Side-chain changes in a minibinder against a bacterial anti-sigma factor antagonist

The target, a bacterial anti-sigma factor antagonist, had this sequence: MEIKKTKDTGKLTIDIDGRLDTTTAPQLEKELGEQLNGVTELVFDLEKLEYISSAGLRVLLSAQKTMNKQGKMVVKNANEAVMEIFDVTGFVDILNIEGA

The starting minibinder, 86 residues long, had this one: SERMERELAGIILDLFAEENRPDIKELFSPERLLRVIRNNHLLLAQERGMSAEEAERSYEEFVKETGGNISEMLDRIVAFAKKVLQ

In silico complex, binder last:
């Protein structure tokens, strides 16, 4: 799993390449814990994300909880498999999902 | 796929475990929680071979039995997910 971060004036964009699962979710959680201070707009670009597990979903949940307090969070470009997981888990109702 | 369904049941169990309930209730409106609860009920009904109409009636009965109480409904979803995975 590779994570690319782009930060510009309170906006943080996270590009995730590969799988977000039990073995990789801790890396993302650590990066968010270090980077979210002062962030008012958080974007997850999931174009290259192949899979997400419950561990990955919990990281997104924690990020959404944080961003509800300090700004907004947008998730975009999730593929069909990831979108199916979002739909069944109800994350389509709590995430601001753009693009398909 | 049936593999995806079991995997999603495991994800539901992990997400809605009692220790995560405060975070879930903070982020999910009651309307959205009810949608998740309904979708999970219908998924399990499909695994048991119910038609769509039978599954909907089963869900309506489930809501009546719990009085629409979201905490009780979540408790039952977690219990069902545990049974499905055993």

The site combined a hydrophobic surface, including target Leu61, Ile85, Val88, Phe91 and Ile94, with charged residues such as Lys65, Asp87 and Asp93. The binder covered it with three helices and a loop. All structures and binding effects described here were inferred by computation, not observed. Each candidate was made from the incumbent, the best design so far, and compared with it. Among the residues named, those numbered below 50 belong to the binder and the rest to the target.

The first candidate combined Asp14 to Gln in helix 1 with Leu27 to Val in helix 2. Asp14 had hydrogen-bonded to target Ser54, and Leu27 had rested against Leu61 and Lys65. It ranked worse than the start and could not be placed reliably on the target. Valine may have been too short to fill leucine's place.

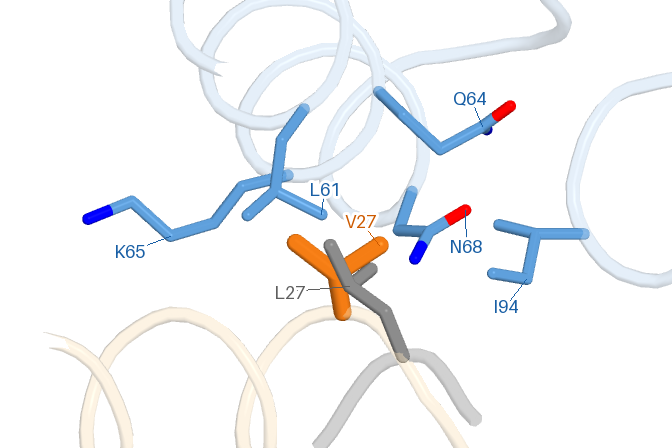
Binder Leu27 to Val, with the old side chain gray, the new one orange, and target residues including Leu61, Lys65 and Ile94 blue. In every panel, a dashed line is a polar contact in that particular model; the text follows the consensus of the predictions, so the two can differ.

Next came Gly10 to Arg in helix 1, with Asn39 to Lys and Glu47 to Ala in helix 3, all at positions without lasting target contact. The set was predicted to boost binding and became the incumbent. Only Lys39 reached the target, forming a salt bridge with Asp87. That charge pair was the likeliest contributor, though it was not tested alone.

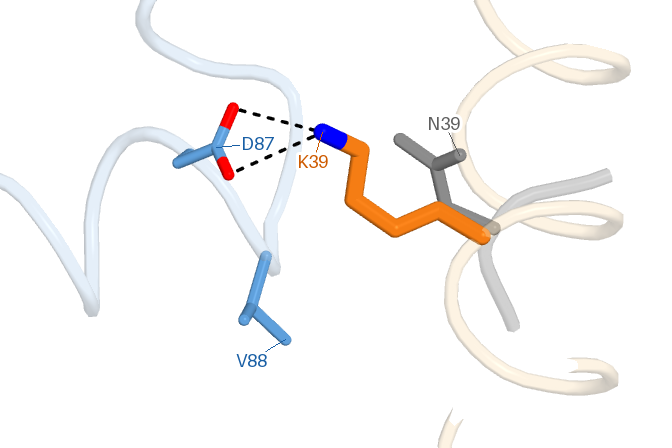
Binder Asn39 to Lys beside target Asp87 and Val88.

Glu7 to Val and Arg35 to Tyr replaced a helix 1 residue that grazed target Tyr51 and a helix 3 residue salt-bridged to Asp93. This candidate scored far below the incumbent. Val7 settled against Tyr51, but Tyr35 found no lasting partner, suggesting that the added packing could not repay the lost charge pair.

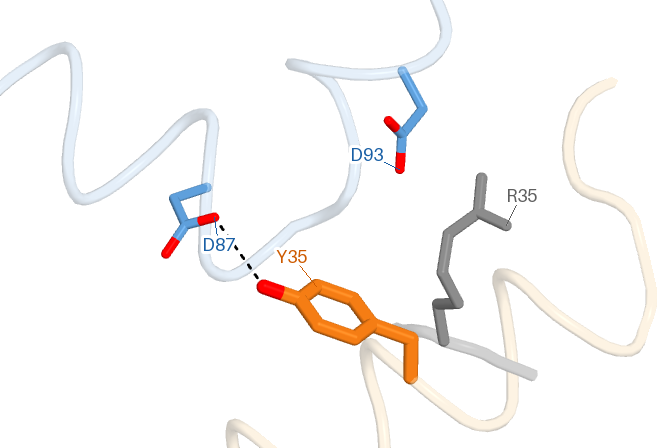
Binder Arg35 to Tyr with target Asp87 and Asp93.

Arg35 to Lys and Lys39 to Tyr changed the partners of target Asp93 and Asp87, respectively. The pair was predicted to destabilize the complex. Tyr39 lay against Val88, but both salt bridges disappeared. Lysine kept the positive charge at position 35, so arginine's reach and broad guanidinium group may also have mattered.

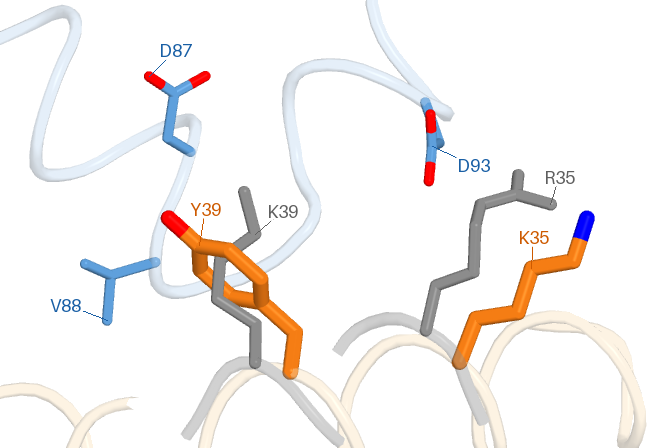
Binder Lys39 to Tyr and Arg35 to Lys near target Asp87, Val88 and Asp93.

Ile12 to Asn, where helix 1 brushed target Val88 and Thr89, accompanied Arg35 to Leu at the Asp93 bridge. The result ranked worse. Neither new residue held a target contact. Leucine could not pair with a carboxylate, and polar asparagine probably suited the Val88 neighborhood poorly.

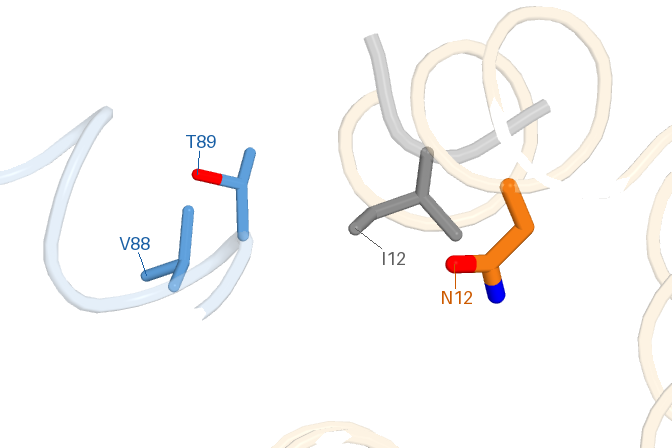
Binder Ile12 to Asn near target Val88 and Thr89.

Another candidate carried Leu15 to Ile and Ile24 to Lys. Leu15, in helix 1, had nestled against target Leu57, Thr89 and Phe91, while Ile24, in helix 2, had just reached Leu61. Predicted binding diminished sharply, and no dependable pose emerged. Branching near the backbone at 15 or a charge beside Leu61 could have been responsible.

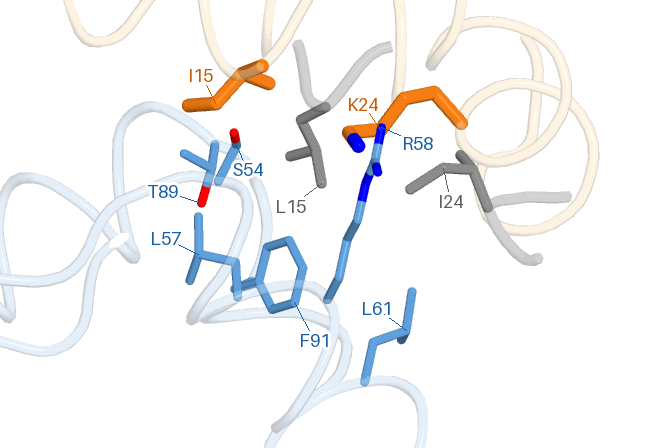
Binder Leu15 to Ile and Ile24 to Lys with target Leu57, Leu61, Thr89 and Phe91.

Glu7 to Ile and Leu27 to Phe altered the marginal contact with target Tyr51 and the packing against Leu61 and Lys65. The candidate scored far above the incumbent and replaced it. Ile7 lay against Tyr51, Phe27 additionally reached Ile94, and binder Met4 engaged Ala81 and Glu84, although Leu15 lost some packing. Wider hydrophobic coverage plausibly helped, but neither mutation could be credited alone.

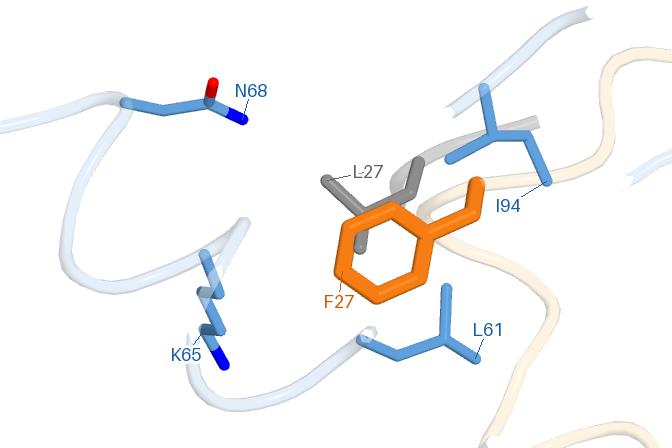
Binder Leu27 to Phe among target Leu61, Lys65, Asn68 and Ile94.

Phe28 to Leu, at the loop residue covering target Gly90, Phe91 and Ile94, was paired with Arg35 to Leu at the Asp93 bridge. Together they were predicted to diminish binding. Leu28 retained only Ile94, and the bridge vanished. Either the smaller hydrophobic surface or the missing charge could have accounted for the decline.

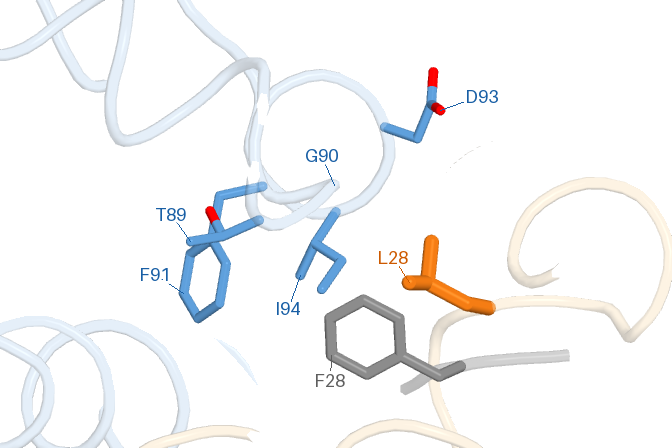
Binder Phe28 to Leu with target Gly90, Phe91 and Ile94.

Phe16 to Ser and Phe27 to Leu removed two rings, one in helix 1 skimming target Thr89 and the other contacting Leu61, Lys65 and Ile94. The candidate ranked far worse, and its placement was uncertain. Since Phe16 hardly met the target, it may have supported the binder's own fold.

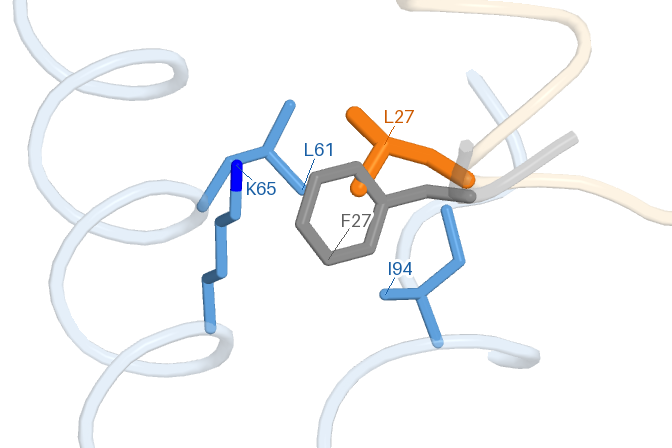
Binder Phe27 to Leu, laid onto the incumbent's pose, with target Leu61, Lys65 and Ile94.

The same Phe27 to Leu mutation was then joined by Arg32 to Thr. Arg32, in helix 3, had hydrogen-bonded to the backbone of target Asp93 and leaned on Asp93 and Ile94. This version scored below the incumbent. Thr32 still hydrogen-bonded to Asp93, but neither new residue reached Ile94, possibly leaving it poorly covered.

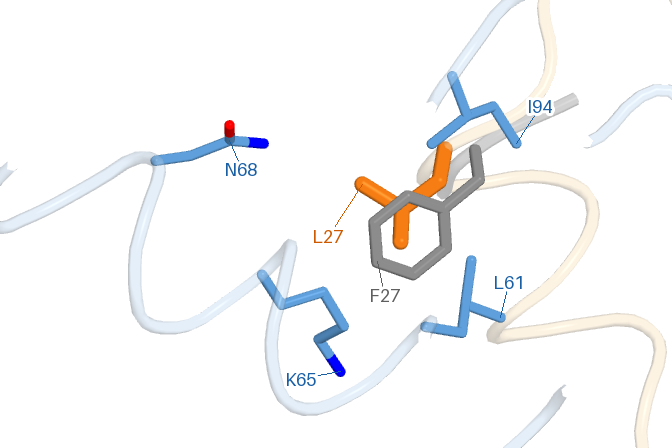
Binder Phe27 to Leu near target Leu61, Lys65, Asn68 and Ile94.

Leu8 to Met and Val36 to Met followed. Leu8, in helix 1, had sat against target Glu84, Ile85 and Val88, while Val36, in helix 3, had lightly touched Val88 through Gly90. The mutations were predicted to destabilize the complex. Met8 shifted to Val88 and Thr89, Met36 met Thr89, and binder Ile11 left Ile85. The longer side chains may have nudged helix 1 out of place.

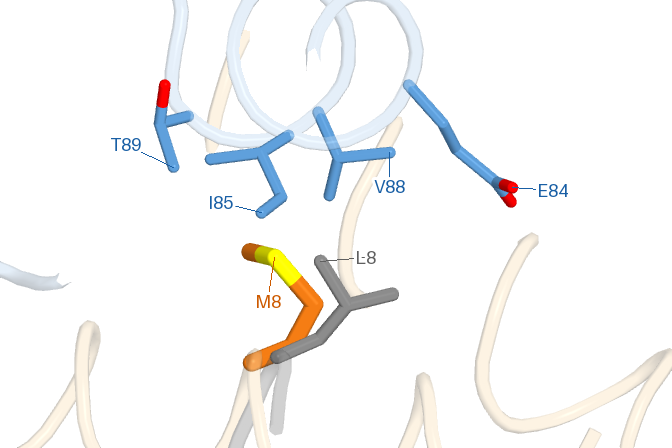
Binder Leu8 to Met with target Glu84, Ile85, Val88 and Thr89.

Leu15 to Ile returned alongside Asn40 to Met. Leu15 now contacted target Ser54 and Thr89, and Asn40, in helix 3, hydrogen-bonded to the Val88 backbone. The pair ranked far worse. Ile15 traded Thr89 for Leu57 and Arg58, while Met40, lacking a side-chain donor, only grazed Val88. Both the shifted packing and the lost bond were plausible causes.

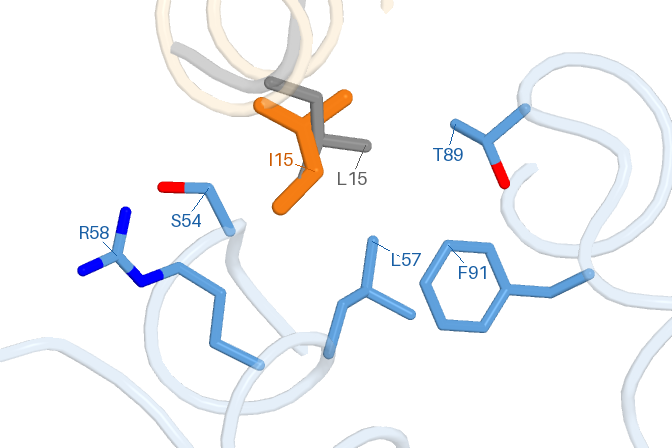
Binder Leu15 to Ile among target Ser54, Leu57, Arg58 and Thr89.

Glu2 to Arg, at a helix 1 position without lasting target contact, came with Phe27 to Leu over target Leu61, Lys65 and Ile94. This combination was predicted to diminish binding greatly. Arg2 found no partner and Leu27 kept the ring's partners, so their own contacts did not explain the drop, although helix 1 lost contacts elsewhere.

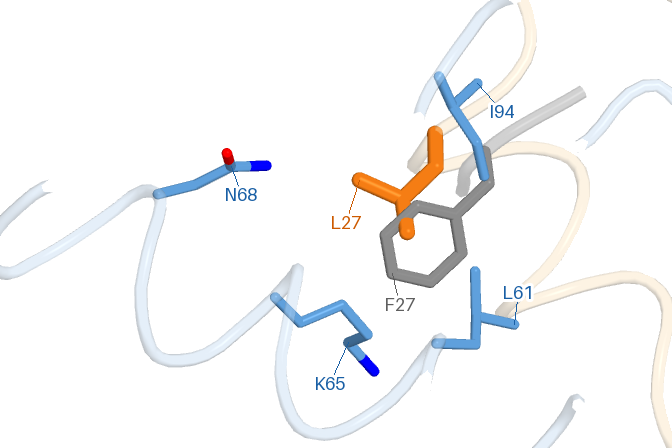
Binder Phe27 to Leu beside target Leu61, Lys65 and Ile94.

Ile7 to Leu and Arg35 to Asn changed the residues that met target Tyr51 and Asp93. The candidate scored far below the incumbent. Leu7 still lay against Tyr51, but short, neutral Asn35 scarcely reached Asp93. The missing salt bridge and looser packing along helix 1 may both have contributed.

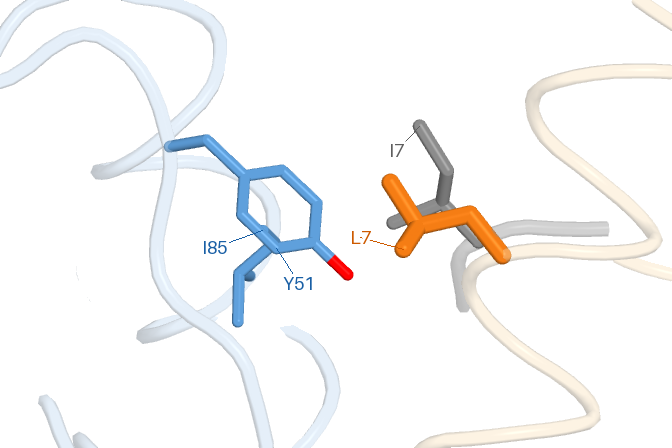
Binder Ile7 to Leu with target Tyr51 and Ile85.

Asp14 to Glu, Lys39 to Ala and Leu43 to Ile came together. Asp14 had hydrogen-bonded to target Ser54 and Arg58, Lys39 had engaged Asp87 and Val88, and Leu43, in helix 3, had brushed Val88. The set was predicted to destabilize the complex severely. Glu14 kept a bond to Ser54 and Ile43 pressed on Val88, but Ala39 lost contact, again suggesting that the Asp87 bridge mattered.

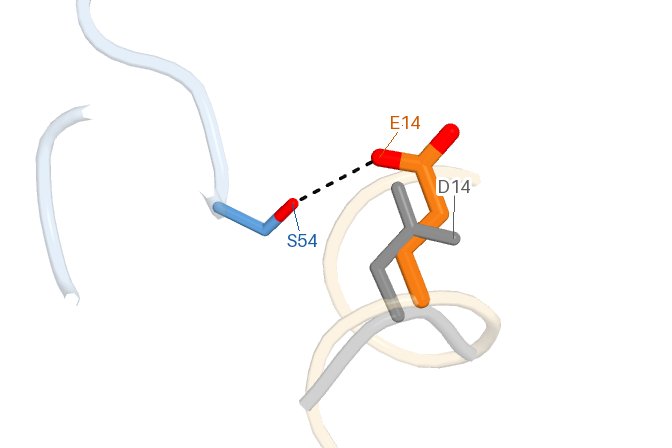
Binder Asp14 to Glu beside target Ser54.

Leu13 to Ala changed a helix 1 residue with no persistent target contact, and Ile24 to Leu changed one that skimmed target Leu61. The candidate ranked better and became the incumbent. Neither position gained a contact, leaving the cause unclear. Elsewhere, binder Phe27 reached Gln64 and Lys39 packed against Asp87, while Asp14 lost its Ser54 hydrogen bond, which therefore appeared dispensable.

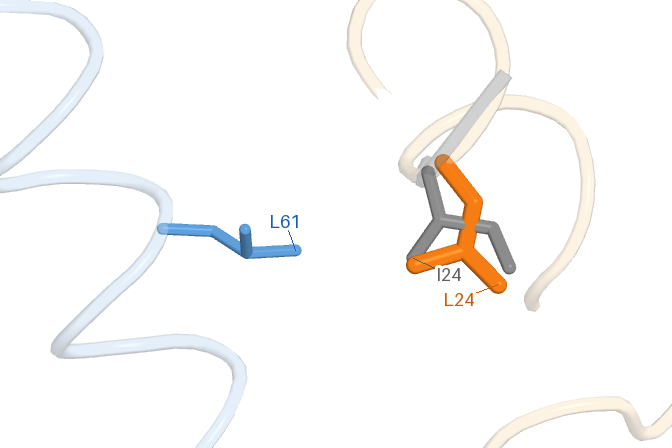
Binder Ile24 to Leu near target Leu61.

Ile11 to Glu and Phe16 to Arg put charges in helix 1, where Ile11 had rested on target Ile85 and Phe16 had grazed Thr89. The result scored far below the incumbent, with no trustworthy pose. Charges are costly to bury, and these may have disrupted the interface or the binder's core.

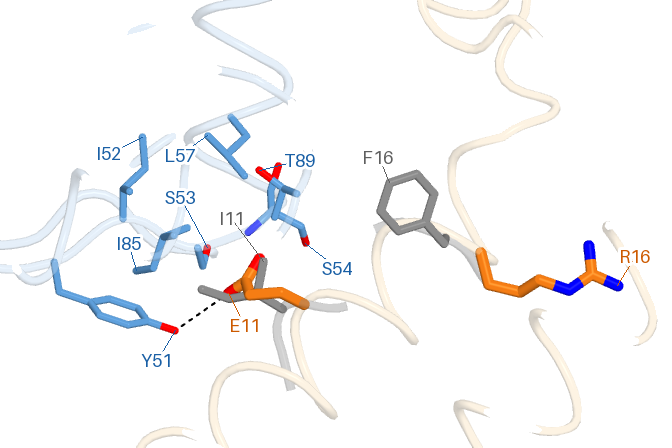
Binder Ile11 to Glu and Phe16 to Arg with target Tyr51, Ser54, Ile85 and Thr89.

Phe27 to Leu and Phe28 to Tyr changed neighboring rings. The first had touched target Leu61, Gln64, Lys65 and Ile94, and the second Gly90, Phe91 and Ile94. The candidate ranked about level with the incumbent, which stayed. Leu27 kept the same partners, while Tyr28 met Leu61, Phe91 and Ile94 and hydrogen-bonded to the Thr89 backbone, perhaps offsetting the smaller residue at 27.

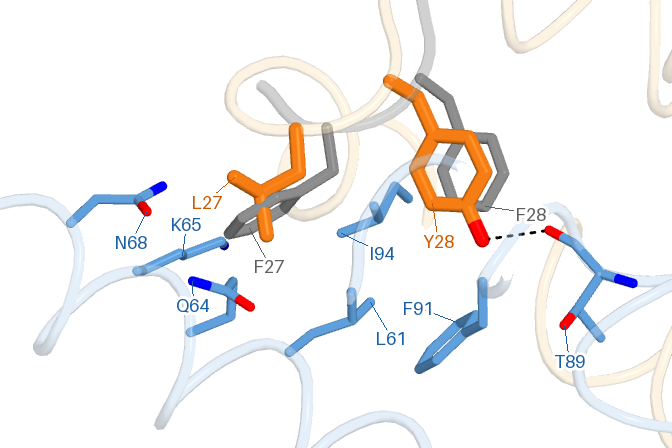
Binder Phe27 to Leu and Phe28 to Tyr among target Leu61, Lys65, Thr89, Phe91 and Ile94.

Asp14 to Glu, at a residue now only brushing target Ser54 and Arg58, accompanied Phe28 to His over Gly90, Phe91 and Ile94. Binding was predicted to diminish steeply. Glu14 hydrogen-bonded to Ser54, but His28 missed Phe91 and binder Arg35 lost its Asp93 bridge. The smaller, more polar ring probably fitted this hydrophobic patch less well.

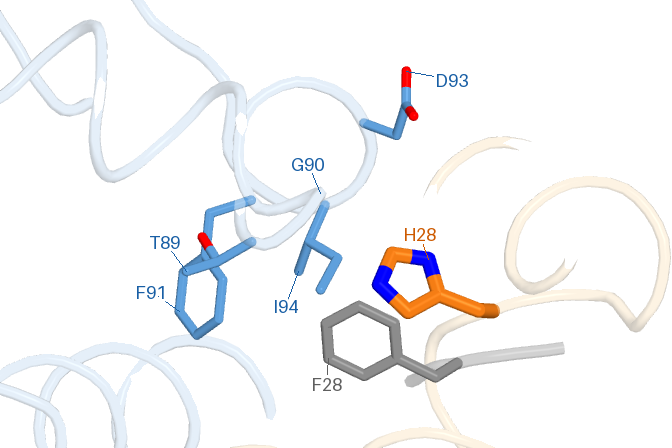
Binder Phe28 to His with target Gly90, Phe91, Asp93 and Ile94.

The best design overall carried Glu7 to Ile, Gly10 to Arg, Leu13 to Ala, Ile24 to Leu, Leu27 to Phe, Asn39 to Lys and Glu47 to Ala. It ranked far better than the start, and its interface was predicted with confidence.

Its sequence was: SERMERILARIIADLFAEENRPDLKEFFSPERLLRVIRKNHLLLAQARGMSAEEAERSYEEFVKETGGNISEMLDRIVAFAKKVLQ

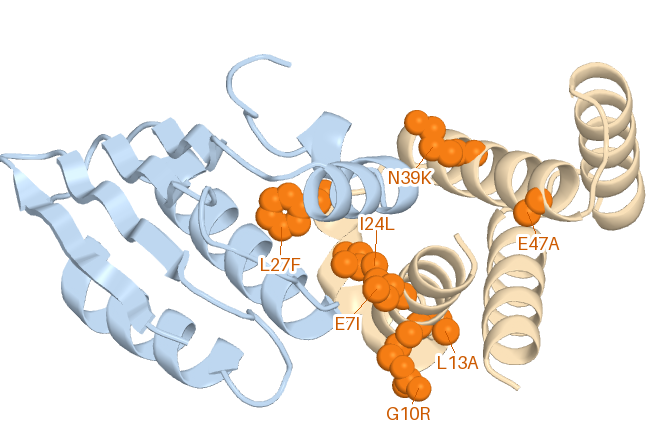
The whole final complex, with the target pale blue, the binder pale orange, and side chains that differ from the start as orange spheres.

The predictions favored a binder that covered this target's hydrophobic surface with closely fitting nonpolar side chains. In helix 1, that meant Ile7 on target Tyr51, Met4 by Ala81, and Leu8, Ile11, Ile12 and Leu15 along Ile85, Val88 and Thr89. Large rings at binder positions 27 and 28 suited target Leu61, Phe91 and Ile94, although leucine at 27 with tyrosine at 28 did about as well. From helix 3, they favored Arg35 and Lys39 opposite target Asp93 and Asp87, with Arg32 and Asn40 hydrogen-bonding to the target backbone.

Because mutations always came in groups, the cautions were inferences too. The predictions disfavored candidates that replaced binder Arg35, even with lysine, or gave up Lys39 or Asn40. They also went against those with polar or charged residues at 11, 12 or 16, isoleucine at 15, methionines at 8 and 36, or a side chain smaller than phenylalanine at 28.